# Interface edits in a minibinder against glycine cleavage system protein H

The target is glycine cleavage system protein H from Gemmataceae.

Target sequence: MTEPRTFAMGKYLAVLPSELRYCKNHMWCRVGEEGIHTFGFTSYAVRLMRDVYFLEWRIDAGQHVAARQEIGFIETQKATSGLYAPLAGQVIQINPEVLQDPGLINVDCYGAGWLFQLRADPAETLTVDQYHAHLEAGWENTQRIIKAQMNKLGLEE

Starting binder, the first template: QTQAELVDEAHEAILERYGDRLSPVLEVLARLGGMPASPESLEALKRLVDEIRRILEAEGEEPGEERMEMFKALNKVINRFREEIKAQ

Computed backbone of the complex, before any changes:
């Protein structure tokens, strides 16, 4: 068992299990048997959203989705957003426990808070190191853009 | 809790917090409250939620306690419809 990676978001440390694969849309992927993989939000995504309290799917088991196809939406403390498929594939199962209680995402995003399973080719998913590097590039750029925007408006130091 | 009771709770949550801003939603929700749970009525309920999201986005509504409480009430209704359909 390899130690998990962590990513610092200010004082918060987002845990990234080393055994998982990752997608740039901030979903983790647990590779399964027969090409069926499980997906959920990374702790980085959950921290950005703060509290997920509502999730509605626009897909059902058996349906095929294209990569980046809108598959549902989410309501959170910080924002509302569409949800998009990380990979093309066939939906195998949607987590019924999360439908009942979206709060499972906040409490156990890598376990009980999983979102859906796809039969898909996981070749384009990232290792934990590649995802960590992706977060570093995105996090630094996001902070830089926000600071530049504030300076341009003269609202913040 | 029964379907009718949960629908009434969601209706009150919307009316209390949003009033006439969501009037079309309240009319549809009341009608759904009188219908048996079915795949068709569940889809209508999901479309109602989409309409709420559309209206609030168009008005620039941001996340907050009122929005969270409304969606929690709607989630209970949706889950009750799912349970009723499974019991058939």
């Amino acid at each position: 068992m390899t130690e998990p990676r962590t990513f610092a978001m200010g004082k918060y440390l987002a845990v990234l299990p080393s055994e998982l694969r990752y997608c740039k849309n901030h979903m983790w992927c647990r590779v399964g048997e027969e090409g069926i993989h499980t997906f959920g939000f990374t702790s980085y995504a959950v921290r950005l959203m703060r509290d997920v309290y509502f999730l509605e799917w626009r897909i059902d088991a058996g349906q095929h989705v294209a990569a980046r196809q809108e598959i549902g939406f989410i309501e959170t403390q910080k924002a509302t957003s569409g949800l998009y498929a990380p990979l093309a594939g066939q939906v195998i199962q949607i987590n019924p426990e999360v439908l009942q209680d979206p709060g499972l995402i906040n409490v156990d995003c890598y376990g009980a808070g999983w979102l859906f399973q796809l039969r898909a080719d996981p070749a384009e998913t990232l290792t934990v190191d590649q995802y960590h590097a992706h977060l570093e590039a995105g996090w630094e750029n996001t902070q830089r853009i926000i600071k530049a925007q504030m300076n341009k408006l003269g609202l913040e130091e | 809790q029964t379907q009718a009771e949960l629908v009434d709770e969601a209706h009150e949550a919307i009316l209390e917090r949003y009033g006439d801003r969501l009037s079309p939603v309240l009319e549809v929700l009341a009608r759904l409250g009188g219908m048996p749970a079915s795949p068709e009525s569940l889809e209508a309920l999901k479309r109602l939620v989409d309409e709420i999201r559309r209206i609030l986005e168009a008005e620039g509504e941001e996340p907050g306690e009122e929005r969270m409480e409304m969606f929690k009430a709607l989630n209970k209704v949706i889950n009750r419809f799912r349970e009723e359909i499974k019991a058939q």

All structures and binding effects described here are computed, not measured.

## Arg53Tyr

Arg53Tyr is predicted to be a major setback for binding. In the template, Arg53 on binder helix 3 rests against target Phe73, close to the like charge of target Arg58. Tyrosine removes that repulsion, yet the variant cannot be placed reliably on the target, suggesting that arginine contributes more than it costs.

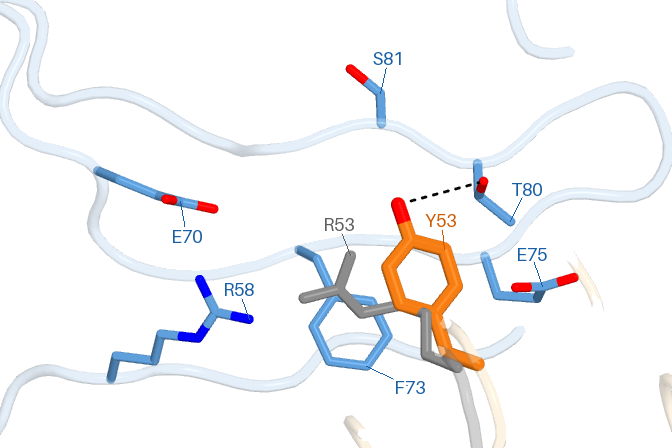
Arg53Tyr (old side chain gray, new orange) near target Arg58, Phe73 and Glu75 (blue). The close-ups each come from a single predicted structure, whose polar contacts are dashed; the text follows the consensus of the predictions, so the two can differ.

## Arg53Glu+Pro63Asn

With Arg53Glu+Pro63Asn, the binder is predicted to hold the target far less firmly. Glutamate could in principle pair with target Arg58, but no dependable complex emerges. Losing either the arginine's contact with target Phe73 or the loop proline's contact with target Ala79 could be responsible.

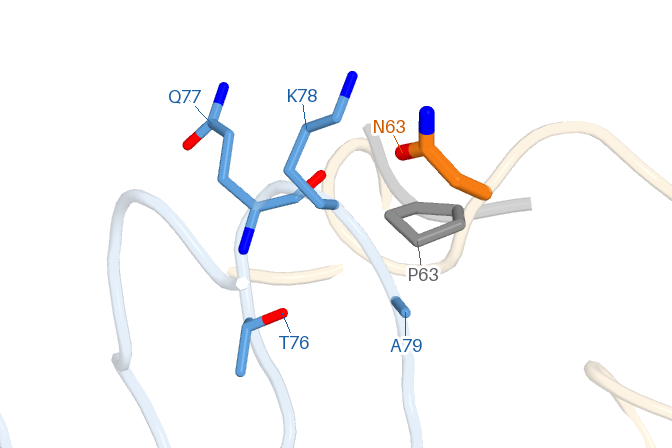
Pro63Asn, overlaid on the template pose, near target Lys78 and Ala79.

## Ala30Glu+Arg82Tyr

For predicted binding, Ala30Glu+Arg82Tyr is strongly detrimental. Binder Ala30, on helix 2, has no persistent target contact, whereas Arg82, on helix 4, forms a salt bridge with target Glu56 and touches target Leu99. Tyrosine cannot supply that charge, but the variant's placement is uncertain and neither edit is isolated.

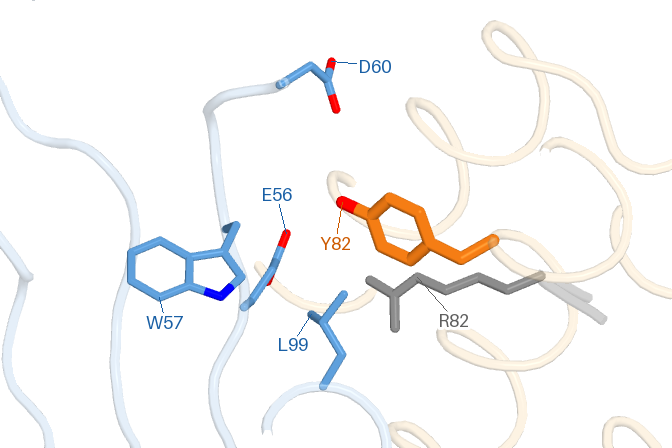
Arg82Tyr near target Glu56, Trp57 and Leu99.

## Arg53Ser+Lys72Tyr

With Arg53Ser+Lys72Tyr in place, the binder is expected to bind far worse. Serine is probably too short to replace arginine against target Phe73, while binder Lys72 only grazes target Tyr53 in the template. The model finds no clear binding arrangement for the variant.

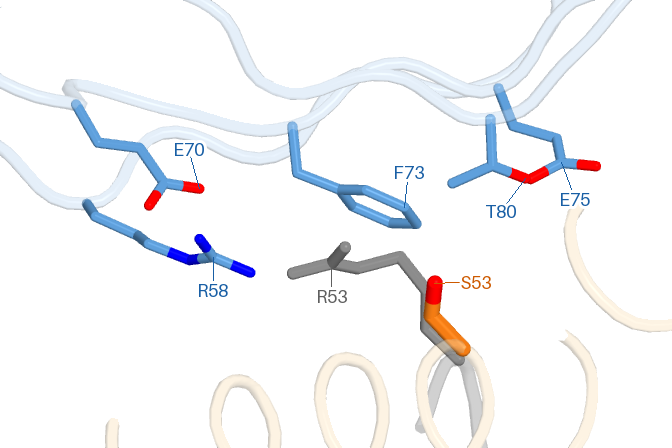
Arg53Ser near target Arg58, Phe73 and Glu75.

## Asp8Ser

The prediction for Asp8Ser is better binding. Neither aspartate nor serine at this site on binder helix 1 makes lasting contact with the target, so the contacts do not explain the gain. This variant becomes the template.

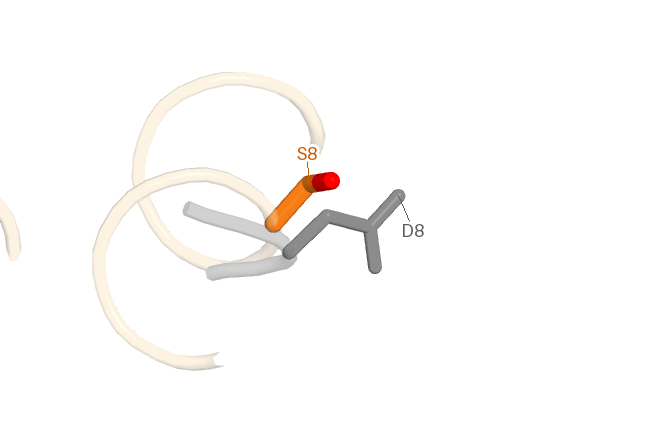
Asp8Ser, with no target residue close enough to show.

## Ile52Leu

Ile52Leu counts as a large loss in predicted binding. Binder Ile52, on helix 3, does not steadily engage the target, yet its isomer leaves the complex poorly defined. Altered branching might disturb the binder's own packing, but the interface offers no explanation.

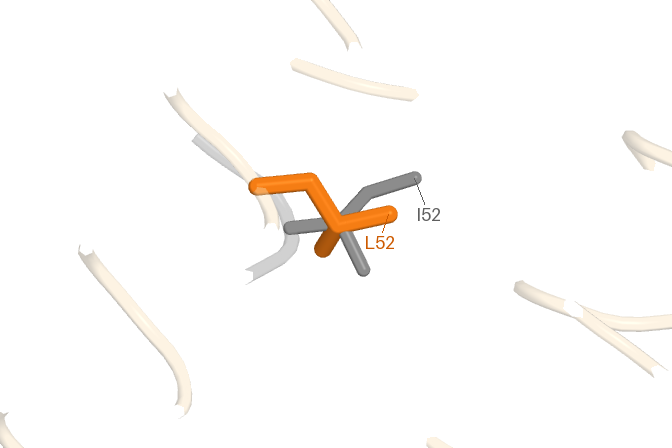
Ile52Leu, with no target residue within drawing range.

## Met68Trp+Phe71Ile

With Met68Trp+Phe71Ile, the modelled hold on the target is much weaker. On template helix 4, Met68 lies against target Tyr53, and Phe71 against target Tyr53, Phe54 and Glu75. The variant has no trustworthy placement, perhaps because tryptophan crowds this patch or isoleucine cannot cover it as a ring does.

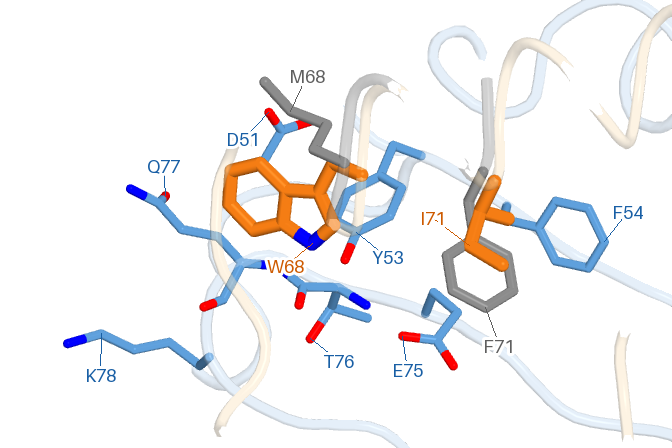
Met68Trp+Phe71Ile, overlaid on the template pose, near target Tyr53, Phe54 and Glu75.

## Asp50Glu+Arg53Lys

Asp50Glu+Arg53Lys is highly detrimental to computed binding. In the current template, binder Asp50 pairs with target Arg58, and binder Arg53 both touches target Phe73 and pairs with target Glu75. Both charges are conserved, yet no reliable complex results, implying that side-chain length or shape also matters.

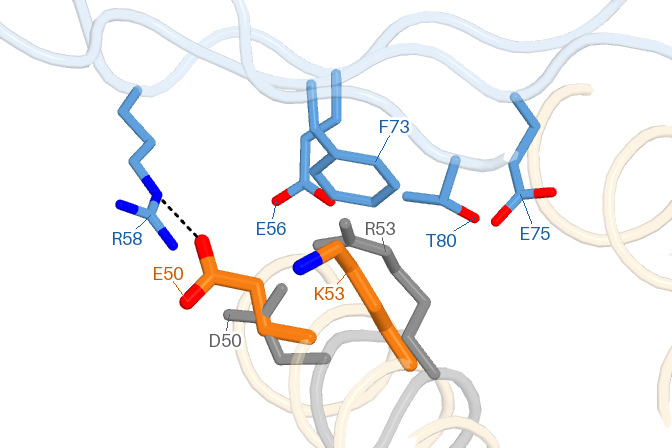
Asp50Glu+Arg53Lys near target Arg58, Phe73 and Glu75.

## Arg53Glu+Asn75Val

A binder carrying Arg53Glu+Asn75Val is expected to bind much worse. Glutamate would put a negative charge where arginine pairs with target Glu75. Valine cannot reproduce the side-chain hydrogen bonds from binder Asn75 to the backbone of target Leu99 and Gln100. With the variant's position unresolved, either could matter.

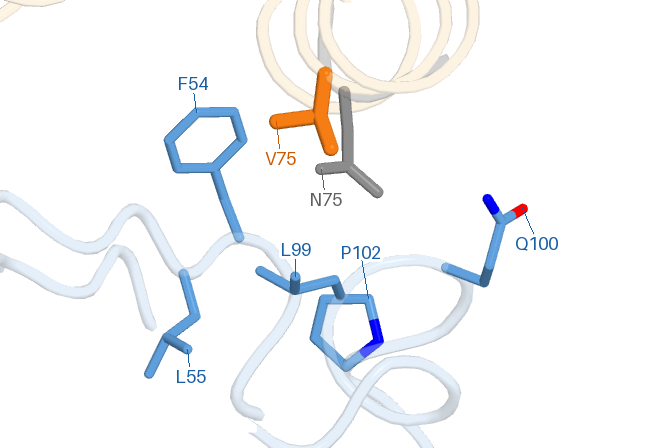
Asn75Val, overlaid on the template pose, near target Phe54, Leu99 and Gln100.

## Phe71Ile+Arg82His

For Phe71Ile+Arg82His, the forecast is far worse binding. The edits remove the ring lying against target Tyr53 and Phe54 and replace the partner of target Glu56 with a shorter, mostly neutral residue. No convincing complex forms, and the two effects cannot be separated.

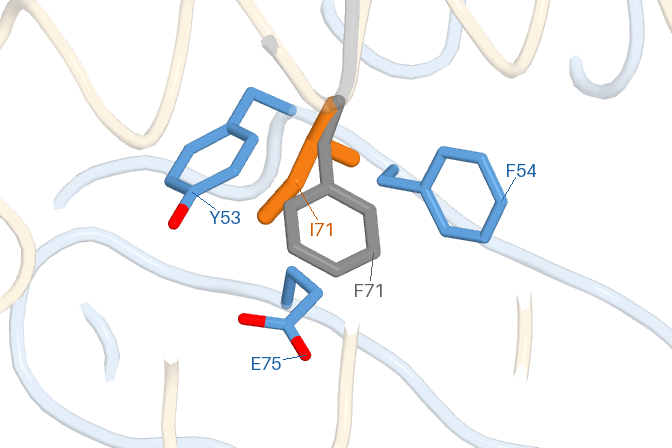
Phe71Ile, overlaid on the template pose, near target Tyr53, Phe54 and Glu75.

## Met68Phe+Arg82Leu

Met68Phe+Arg82Leu loses heavily in predicted binding. A rigid ring replaces the flexible methionine beside target Tyr53, and leucine cannot maintain the salt bridge to target Glu56. Either change may explain why the model cannot settle on a bound orientation.

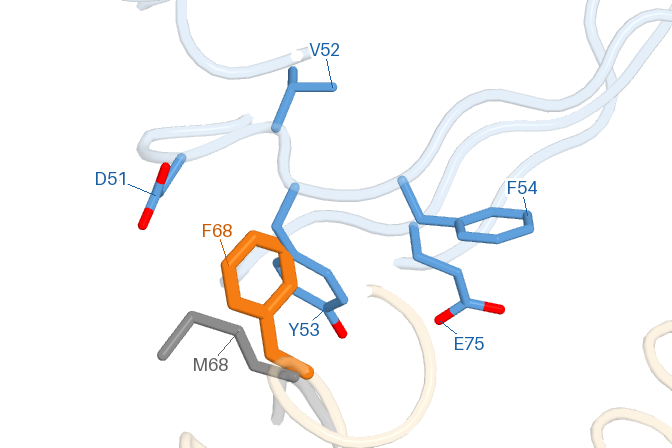
Met68Phe, overlaid on the template pose, near target Asp51 and Tyr53.

## Val49Asn

With Val49Asn, the binder is predicted to grip the target far less tightly. Binder Val49, on helix 3, nestles against target Phe54 and Phe73, whereas the variant lacks a credible binding mode. A polar amide probably suits these rings poorly, since it must shed water without gaining good hydrogen-bond partners.

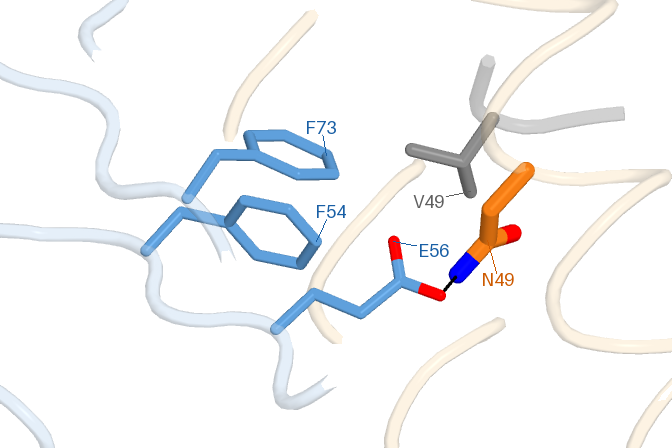
Val49Asn near target Phe54, Glu56 and Phe73.

## Arg53Asn+Phe71Leu

For modelled binding, Arg53Asn+Phe71Leu is severely detrimental. Asparagine lacks the charge to pair with target Glu75, and leucine offers less flat surface than phenylalanine to target Tyr53 and Phe54. Both explanations are tentative, as the variant's contacts cannot be established.

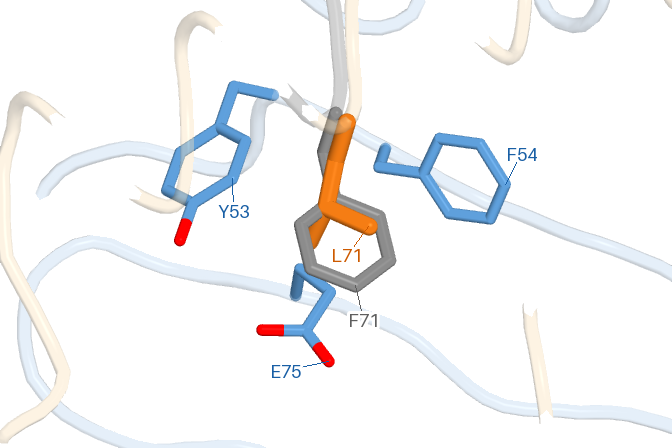
Phe71Leu, overlaid on the template pose, near target Tyr53, Phe54 and Glu75.

## Lys46Val+Glu83Gln

With Lys46Val+Glu83Gln in place, much poorer binding is expected. Binder Lys46, on helix 3, forms a salt bridge with target Glu56, and binder Glu83, on helix 4, hydrogen-bonds to target Gln100. The variant has no well-defined position, possibly because one or both interactions are lost.

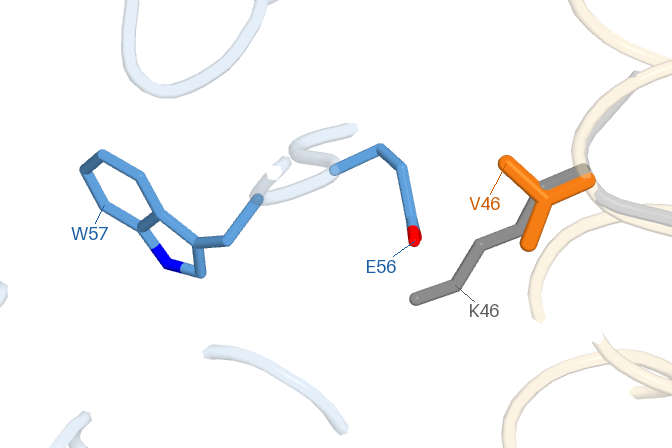
Lys46Val, overlaid on the template pose, near target Glu56 and Trp57.

## Asp50Lys+Met68Lys

The prediction for Asp50Lys+Met68Lys is worse binding. Binder Lys68 keeps the contact with target Tyr53 and adds a salt bridge to target Asp51, but Lys50 faces target Arg58 with a like charge where aspartate paired with it. Binder Arg53 gains contact with target Thr80, while binder Lys46 and Arg82 lose their bridges to target Glu56, and binder Asn75 its hydrogen bond to target Gln100. The charge reversal plausibly outweighs the new pairing.

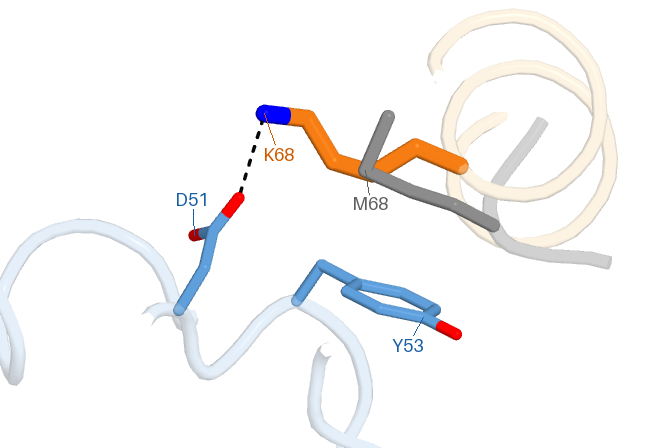
Met68Lys near target Asp51 and Tyr53.

## Lys46Arg+Ile78Arg

Lys46Arg+Ile78Arg is a gain for predicted binding. Binder Arg46 engages target Glu56 as lysine did. On helix 4, Arg78 retains isoleucine's contact with target Phe54 and adds packing against target Leu99, a hydrogen bond to the target Leu55 backbone and a salt bridge to target Glu56.

Binder Arg82 loses its own bridge to that glutamate. Binder Asn75 and Asn79 give up hydrogen bonds to the target Leu99 backbone, with Asn79 switching to that of target Gln100. The contacts suggest a role for Arg78, although neither edit is tested alone. Both join the template.

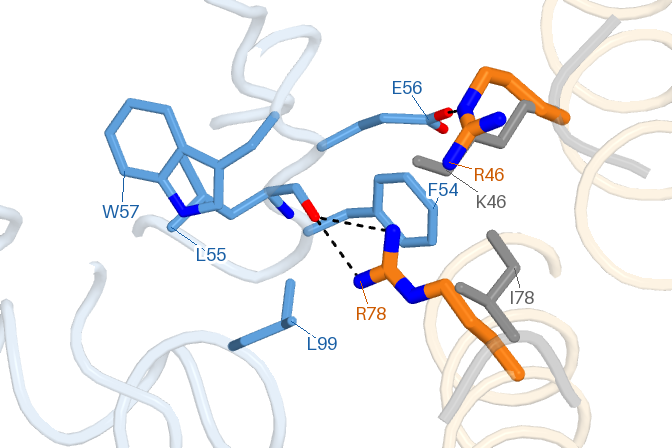
Lys46Arg+Ile78Arg near target Phe54, Leu55, Glu56 and Leu99.

## Val49Leu+Arg78Gln

With Val49Leu+Arg78Gln, the computed hold on the target is far weaker. Binder Leu49 still meets target Phe54 but trades target Phe73 for Glu56, and binder Gln78 keeps only the hydrogen bond to target Leu55. Other polar contacts rearrange, with binder Arg53 replacing Arg46 in a salt bridge to target Glu56. The larger leucine and the lost charge may both unsettle the fit.

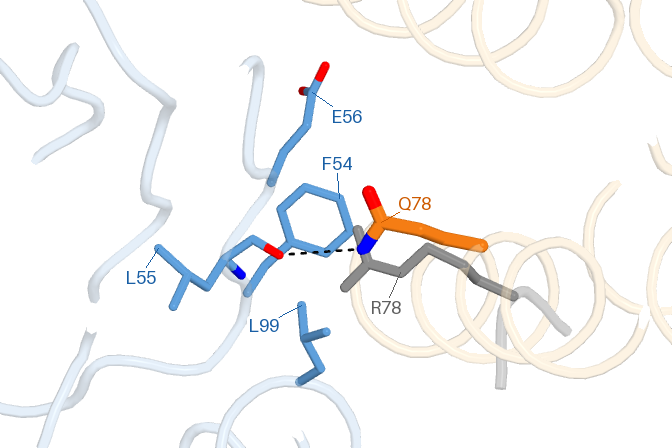
Arg78Gln near target Phe54, Leu55, Glu56 and Leu99.

## Met68Lys+Asn75Leu

For predicted binding, Met68Lys+Asn75Leu is strongly beneficial. Binder Lys68 again lies along target Tyr53 and pairs with target Asp51. Binder Leu75 gives up asparagine's hydrogen bond to the target Gln100 backbone but packs against target Pro102 as well as Phe54. Binder Lys72 loses contact with target Tyr53.

The added salt bridge and nonpolar surface may both contribute, which would fit Asp50Lys being the liability in the earlier Lys68 variant. Both edits are retained.

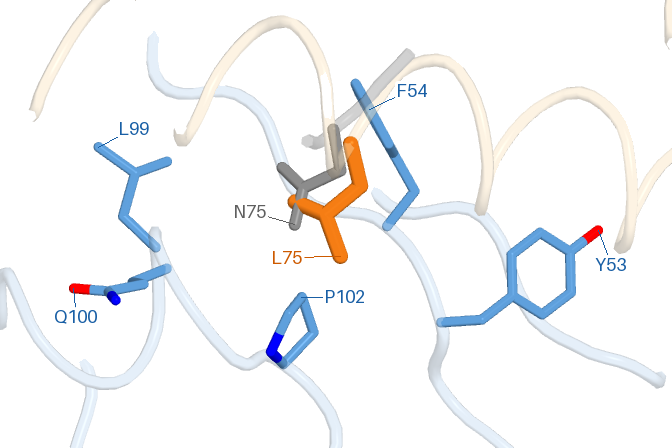
Asn75Leu near target Phe54, Gln100 and Pro102.

## Asp8Ser+Lys46Arg+Met68Lys+Asn75Leu+Ile78Arg

The best design combines these five edits. It has a confidently modelled interface and is predicted to bind far better than the starting binder.

Final sequence: QTQAELVSEAHEAILERYGDRLSPVLEVLARLGGMPASPESLEALRRLVDEIRRILEAEGEEPGEERKEMFKALLKVRNRFREEIKAQ

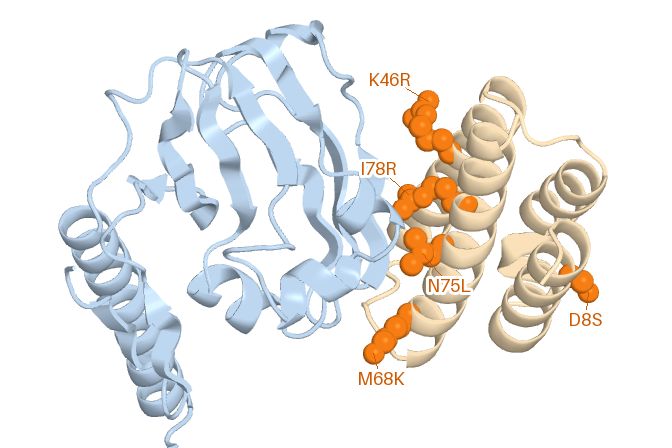
The final complex, with the target pale blue, the binder pale orange and side chains changed from the start as orange spheres.

The predictions favor a nonpolar center on binder helices 3 and 4: compact Val49 against target Phe54 and Phe73, aromatic Phe71 against target Tyr53 and Phe54, and Leu75 against target Phe54 and Pro102. Around it, they favor long, positive side chains that both pack and pair. Binder Arg53, Lys68 and Arg78 each lie against a target ring while reaching target Glu75, Asp51 and Glu56, respectively. Binder Asp50 complements target Arg58, and binder Arg46, Pro63, Arg67, Asn79 and Arg82 supply the remaining contacts.

The predictions disfavor asparagine at binder position 49, tyrosine at 53 and even leucine at 52, which has no steady target contact. Evidence from paired edits, which is less direct, also argues against other replacements of binder Arg53, aliphatic residues at 71, aromatic residues at 68, changes to Asp50, leucine at 49 and removal of the positive charge at 46, 78 or 82.